# Designing a two-helix binder for a CopG-family protein

A surface that mixes greasy and charged side chains poses two chemical problems. Nonpolar groups need to be covered without crowding, while charges need to keep either water or a polar partner. The site considered here presented this mixture on the helices and adjoining loops of a ribbon-helix-helix protein of the CopG family from Riemerella.

Target sequence: MIDFNWDLSHISDTDLEDFERKFLEEKQKRELAEKRKHWGKLGGRPAPKGVRNVQKNLRLREDEYLKIEQKSKEVGLSVSEFLRRSALEIPLPDPVRNNELIKAQIHFKRIANYFQKKIWSVEEKREVIDEIKKVSSIIKKNLK

Starting binder, a 68-residue minibinder: MSLMLRMMAELEELIEELLKRLRRERREEGEEEDEEEGEEFIEELEEILREMREAREEALEEEEEESG

Here is the predicted structure of the unmutated complex.
């Protein structure tokens, strides 16, 4: 008799969705604030929030800059943030993992669509199992 | 991270619900005896659950082990 461990933490799903929703709302508010500042005044710099108030410049060959720029885009960071994290040995976002997470969301949606149906053909059952295998593979790769 | 563990829990819940539906369908069709396809689907899903549980246990053991 197989006894599945039910996850008693009912908070995880809601917390993740709430976190993502709040993150998107904050991003939208920042975009609106930038437009208002652009049309209002440009000289009002806020008081030093000043975690990073030292600026240095680097000279790079064009080919070096293009490679660095491409790598920073792959991990979703600005060039300056990418360089800062690399030099401080702070872990970078994993671009392969990010792409796999997007794929997992797509597969989850497909699985959810099958659950809306009451009756499945043999082909639909095979398709949903294949989608489940794809998500499982992504999760197992990224646990480590 | 904990995101992967959350996704794993979500997938396990979906698989368990799918298993319940497939087993219910087999009982409704069991007198007509098309058990090859239904049994194959159920076995595949049970194997996925076992693999996910093993991967979770392995990941937790690696976090508890001392790195030399």
């Amino acid at each position: 008799m197989i006894d599945f461990n039910w996850d008693l933490s009912h908070i995880s799903d809601t917390d993740l969705e709430d976190f993502e929703r709040k993150f998107l709302e904050e991003k939208q508010k920042r975009e609106l604030a930038e437009k208002r500042k652009h049309w209002g005044k440009l000289g009002g710099r806020p008081a030093p929030k000043g975690v990073r108030n030292v600026q240095k410049n680097l000279r790079l060959r064009e080919d070096e800059y293009l490679k660095i720029e491409q790598k920073s885009k792959e991990v979703g960071l600005s060039v300056s943030e990418f360089l800062r994290r690399s030099a401080l040995e702070i872990p970078l976002p994993d671009p392969v993992r990010n792409n796999e997470l997007i794929k997992a969301q797509i597969h989850f949606k497909r699985i959810a669509n099958y659950f809306q149906k009451k009756i499945w053909s043999v082909e639909e059952k095979r398709e949903v199992i294949d989608e489940i295998k794809k998500v499982s593979s992504i999760i197992k790769k990224n646990l480590k | 991270m904990s995101l992967m563990l959350r996704m794993m829990a979500e997938l396990e819940e979906l698989i368990e619900e799918l298993l319940k539906r497939l087993r219910r369908e087999r009982r409704e069709e069991g007198e007509e005896e098309d058990e090859e396809e239904g049994e194959e689907f159920i076995e595949e899903l049970e194997e996925i659950l076992r693999e996910m549980r093993e991967a979770r246990e392995e990941a937790l053991e690696e976090e508890e082990e001392e790195s030399g």

The binder's first helix lay along target L101, F108, F115 and W120. Its second helix ran past target V122, R126, I129, K133 and K140.

All structures and outcomes were computed, and none was measured experimentally. Each variant was built on the baseline, meaning the best design so far, and compared with it. Replacements always refer to the binder.

## E62K

The binder bearing E62K was predicted to stick to the target about as well as the baseline. E62, late in the second helix, had only grazed target K144, and lysine made no lasting contact. The position seemed too peripheral for a charge reversal to matter, and the replacement was not kept.

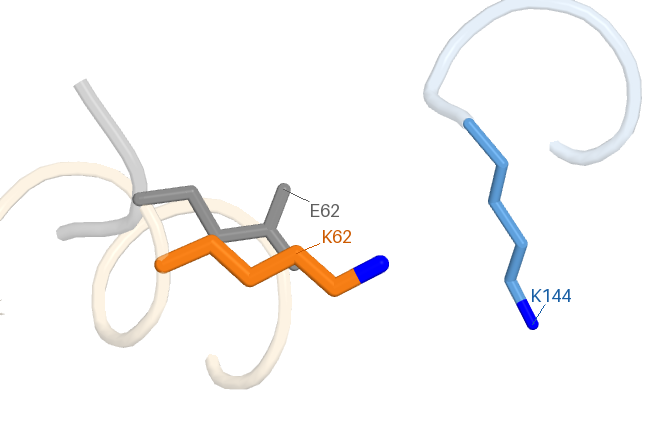
E62K near target K144, with the old side chain in gray, the new one in orange and target residues in blue. Dashes in these pictures mark polar contacts in a single prediction; only those that persist from model to model count as bonds in the text.

## L11M and L14M

Carrying L11M and L14M in its first helix, the binder was predicted to be weaker than the baseline. L11 had nestled among target F108, I132, V135, S136 and I139. Methionine kept F108 and V135 and reached I111, but gave up the rest. M14 added target I111 to leucine's partners, F108 and F115.

The binder shifted, and its E17 and R21 left target F115 and W120, respectively. Flexible methionine may have located the helix less well than branched leucine, although neither replacement could be blamed alone. Both were dropped.

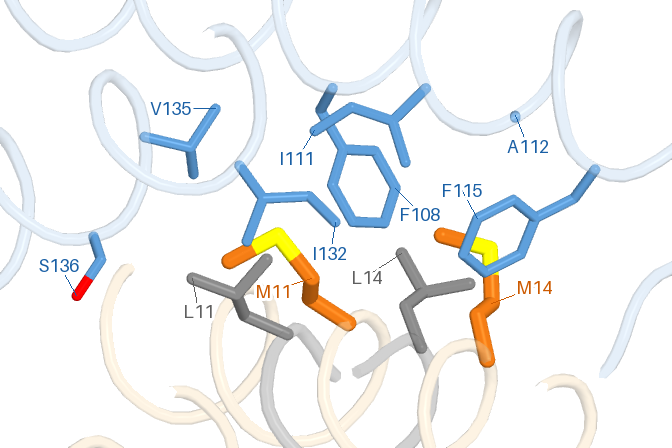
L11M and L14M among target F108, I111, F115, I132 and V135.

## L22Y and E37M

For the variant with L22Y and E37M, computed binding was weaker than that of the baseline. In the first helix, Y22 added target W120 to leucine's contact with K125. In the second, M37 settled against target V122, which glutamate had only brushed.

However, the binder moved, breaking the salt bridge from its E25 to target K125 and pulling its F41 off V122. The new packing apparently came at the expense of existing interactions, and the pair was discarded.

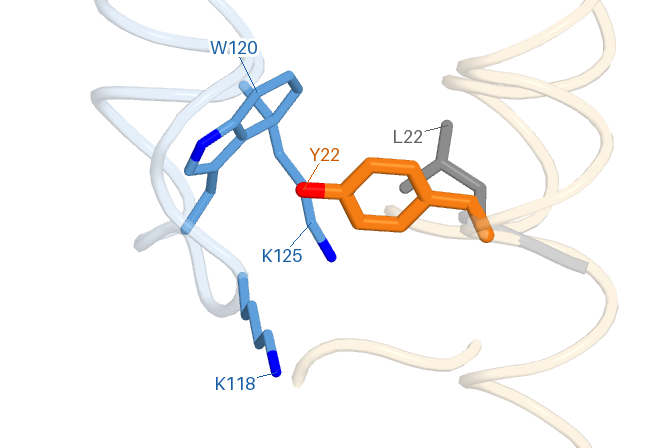
L22Y beside target K118, W120 and K125, with the old binder laid onto the new pose.

## L11F

The binder bearing L11F was predicted to hold the target less well than the baseline. Phenylalanine touched the same residues as leucine, but binder M7 lost target F108 and I139, and binder A55 lost K140. Although binder M4 and M52 picked up I139, the larger ring probably disturbed a close fit. Leucine stayed.

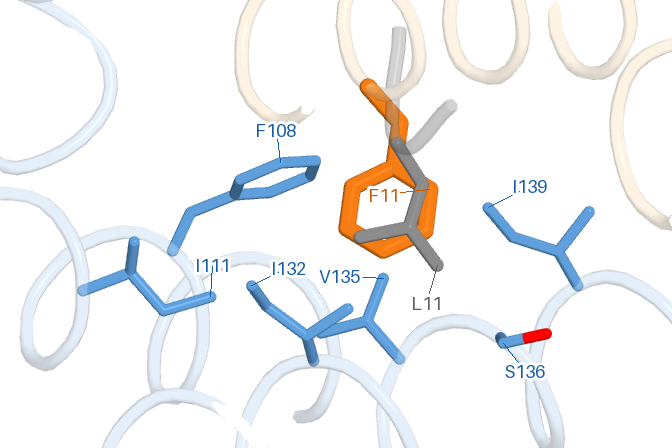
L11F surrounded by target F108, I111, I132, V135, S136 and I139.

## I15R and E44L

With I15R and E44L, the binder was predicted to be far weaker than the baseline, and its position on the target could not be modelled reliably. I15 in the first helix had rested on target I132, while E44 in the second had formed salt bridges with R126 and K133.

Arginine would bring a charge to a nonpolar contact, and leucine would deprive two positive groups of their partner. Either mismatch could have been responsible, and neither replacement was retained.

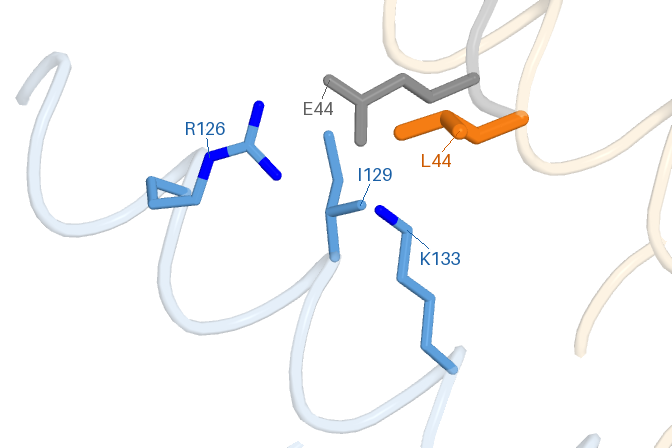
E44L near target R126, I129 and K133, with the variant laid onto the earlier design's pose.

## L18A

The modelled binding of the L18A variant was weaker than that of the baseline. L18, in the first helix, had spanned target F115 and W120, whereas alanine reached only F115. The binder shifted so that its L22 and F41 met W120, while its L11 lost I132 and its M7 lost F108 and I139. In this setting, the missing bulk seemed to unseat packing further along the helix, and the baseline stood.

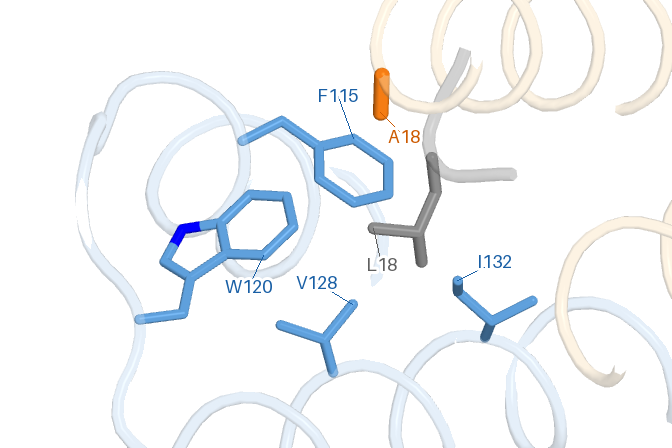
L18A with target F115, W120, V128 and I132.

## L11Y and L45F

The binder bearing L11Y and L45F was predicted to stick far less well than the baseline, with no dependable bound arrangement. L11 had occupied the largely nonpolar patch around target F108 and V135, and L45 in the second helix had touched I129. Enlarging both residues may have overfilled the interface, but their effects could not be separated. Both were set aside.

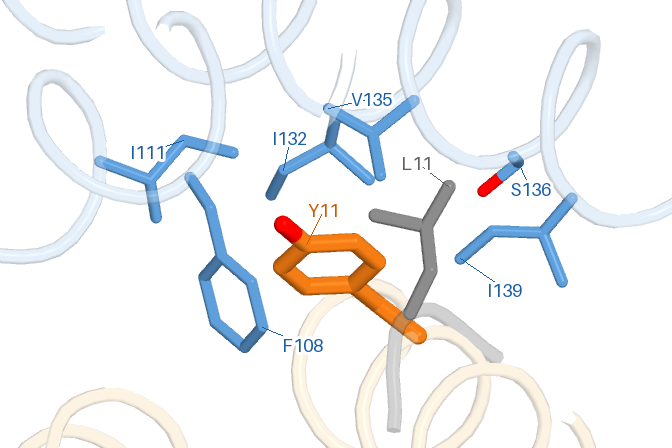
L11Y against target F108, I111, I132, V135, S136 and I139.

## L14F

Carrying L14F, the binder was predicted to be about as strong as the baseline. The ring retained leucine's contacts with target F108 and F115 and extended to I111 and A112. There was evidently room for an aromatic group here, but broader contact alone brought no clear benefit, so it was not adopted.

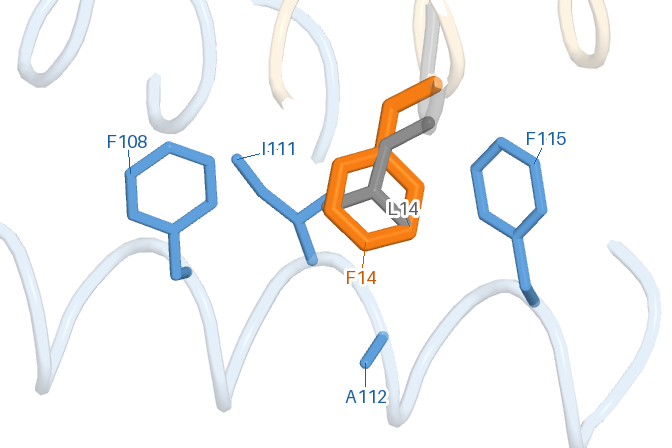
L14F beside target F108, I111, A112 and F115.

## L11Y and E16D

For the L11Y and E16D variant, computed binding was far weaker than that of the baseline, and no trustworthy pose emerged. E16, in the first helix, had no regular partner on the target, though aspartate can destabilize a helix.

Tyrosine at 11 was the likelier cause, having now appeared in two such variants. It would force both a ring and a polar hydroxyl into the patch that leucine had filled. The pair was dropped.

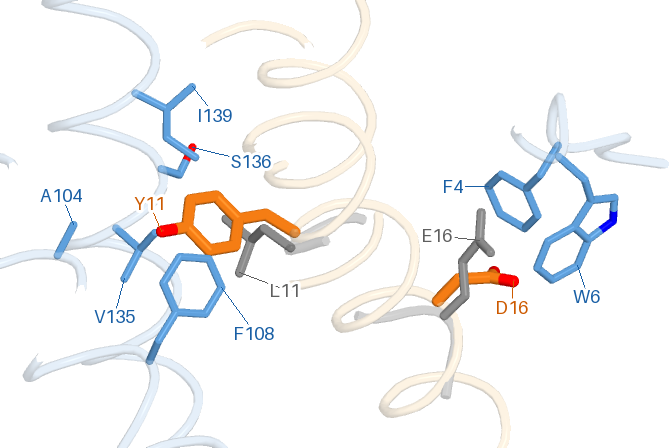
L11Y and E16D with target F108, V135, S136 and I139, the variant laid onto the earlier design's pose.

## L14Y

The binder bearing L14Y was predicted to stick to the target better than the baseline. Like phenylalanine, tyrosine kept target F108 and F115 and added I111 and A112. The contacts therefore did not explain its advantage, and no hydrogen bond to the target appeared. One possibility is that the hydroxyl suited a ring edge exposed to water. This variant became the baseline.

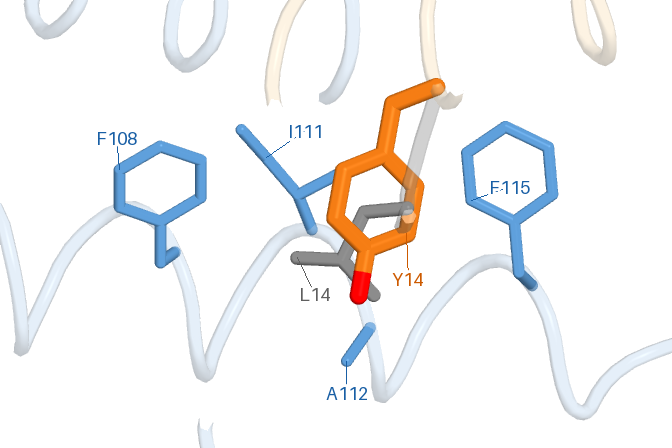
L14Y beside target F108, I111, A112 and F115.

## E10D and A55D

Carrying E10D and A55D, the binder was predicted to be much weaker than the baseline. In this baseline, E10 of the first helix leaned on target F108, a contact the shorter aspartate lost. D55, in the second helix, touched target K140 as alanine had, without forming a salt bridge.

The binder shifted, its E51 lost the salt bridge to K140, and its Y14 left A112. Lost reach and aspartate's poor helix propensity may both have contributed. Neither replacement was kept.

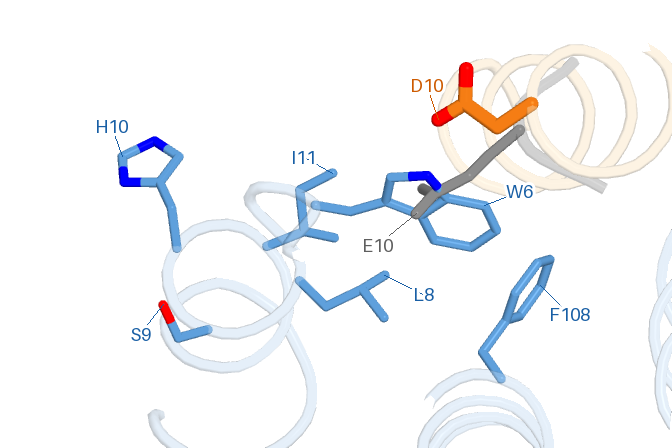
E10D near target W6, H10 and F108.

## M8I and G38L

The variant with M8I and G38L showed stronger computed binding than the baseline. I8, in the first helix, rested on target I139 as methionine had. L38, in the second, just grazed K125, where glycine had made no lasting contact. Binder M52 gained I139, while binder M4 and A55 lost L101 and K140, respectively.

These exchanges offered no clear explanation. Replacing glycine may have steadied the second helix, but neither replacement was tested alone. Both entered the baseline.

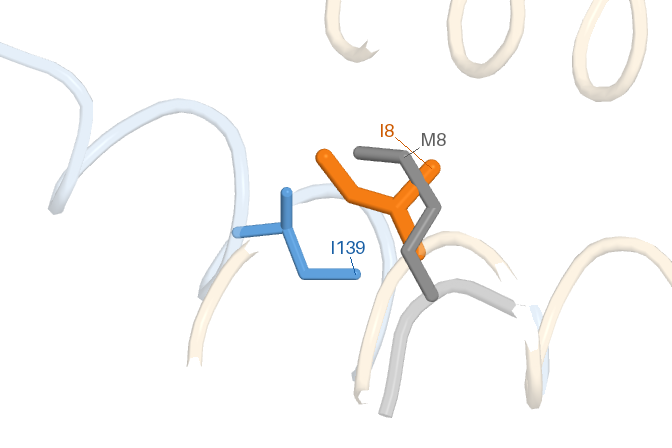
M8I next to target I139, with the old binder laid onto the new pose.

## M4V and I48L

The binder bearing M4V and I48L was predicted to hold the target about as well as the baseline. Near the start of the first helix, the shorter V4 kept target N142 but lost L143. In the second helix, L48 kept K133 but lost I132. These modest losses of packing appeared tolerable together, and the baseline was unchanged.

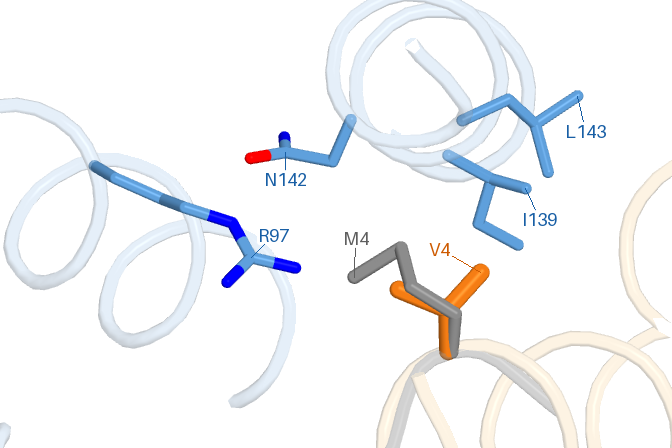
M4V near target I139, N142 and L143, with the old binder laid onto the new pose.

## E10R and E33G

With E10R and E33G, the binder's predicted strength was little different from the baseline's. R10 maintained the contact with target F108 and also reached target L16, while binder L3 lost L101. Position 33, early in the second helix, had no steady partner with either residue. Side-chain length may have mattered more than charge at position 10. The pair was not carried forward.

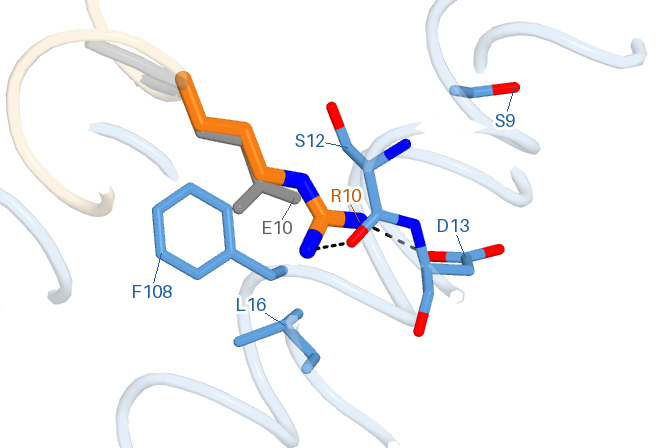
E10R near target S12, D13, L16 and F108, with the old binder laid onto the new pose.

## M52Q

Modelled binding of the M52Q variant was weaker than that of the baseline. M52, in the second helix, had covered target S136 and I139. Glutamine formed a hydrogen bond to S136 but abandoned I139. Because a new hydrogen bond must replace bonds to water, it probably could not repay the lost nonpolar packing. Methionine stayed.

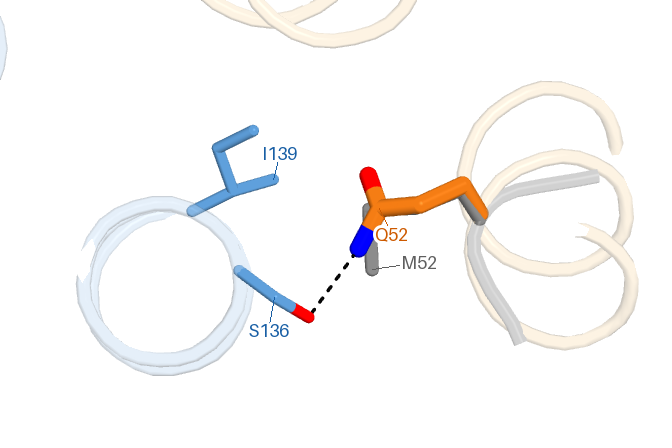
M52Q beside target S136 and I139, with the old binder laid onto the new pose.

## M4V and L22F

The binder bearing M4V and L22F was predicted to stick about as well as the baseline. V4 again kept target N142 and lost L143. F22 added W120 to leucine's contact with K125, and binder L18 gained F115 and V128. The gains may have offset the loss, or both may have mattered little. Neither replacement was adopted.

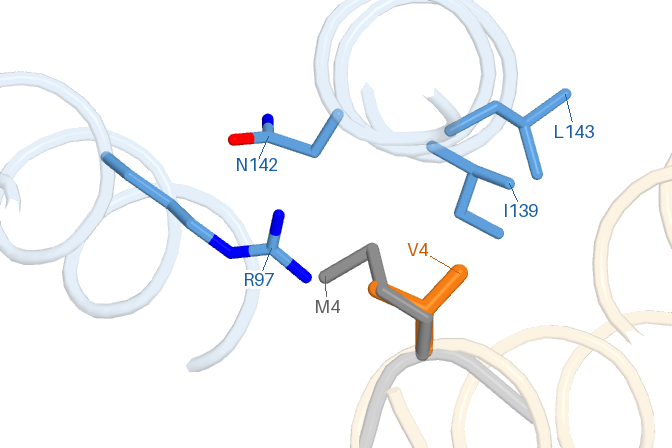
M4V with target R97, I139, N142 and L143, the old binder laid onto the new pose.

## E10R and L18A

Carrying E10R and L18A, the binder was predicted to be stronger than the baseline. R10 lay against target F108 as glutamate had, and A18 preserved leucine's contact with W120. Elsewhere, binder R21 gained a hydrogen bond to the backbone of target F115, and binder E44 gained packing against I129.

L18A alone had lowered predicted binding in the starting design. With Y14 now one turn away, a small residue at 18 may have let the helix settle differently, although R10 could also have contributed. Both replacements were kept.

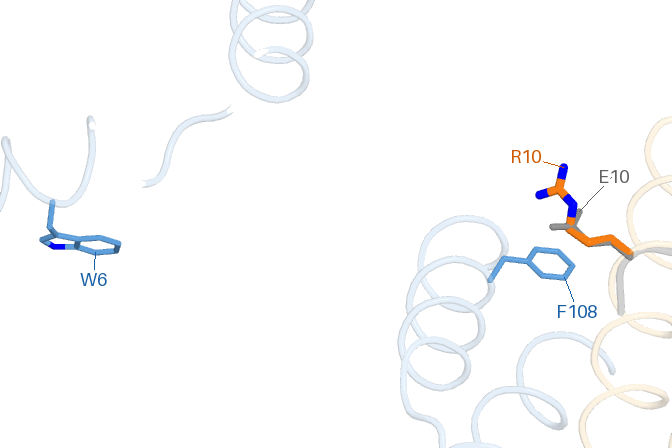
E10R near target W6 and F108.

## The final design

The best design combined M8I, E10R, L14Y, L18A and G38L. Its interface was modelled with confidence, and its predicted binding was far stronger than that of the starting binder.

Final sequence: MSLMLRMIARLEEYIEEALKRLRRERREEGEEEDEEELEEFIEELEEILREMREAREEALEEEEEESG

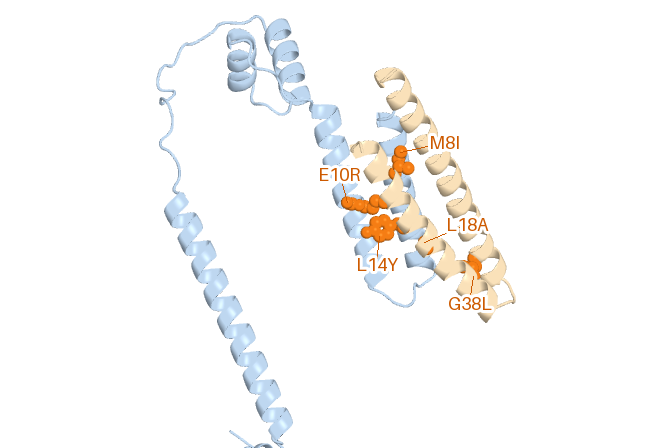
The final complex, with the target in pale blue, the binder in pale orange and side chains that differ from the start as orange spheres.

## What this target wants from a binder

The predictions favored a nonpolar center anchored by the binder's first helix. Position 11 did best with leucine against target F108, I132, V135 and S136. Position 14 did best with tyrosine across F108, I111, A112 and F115. Binder M7, I8, I15, F41, L45 and I48 supplied surrounding packing, though their individual importance was not established. Methionine at 52, covering target I139, was preferred to glutamine.

Around this center, the favored design paired binder E25 with target K125, E44 with R126 and K133, and E51 with K140. Binder R21 hydrogen-bonded to the backbone of target F115 and K117. Position 10 accepted a long side chain of either charge, while the preferred size at 18 depended on the rest of the binder.

The predictions argued against aromatic rings at 11 and against trading nonpolar cover for a hydrogen bond at 52. They also disfavored arginine at 15 combined with leucine at 44, and aspartates at both 10 and 55. Added contacts offered no advantage when they came with a shifted binder and a broken salt bridge.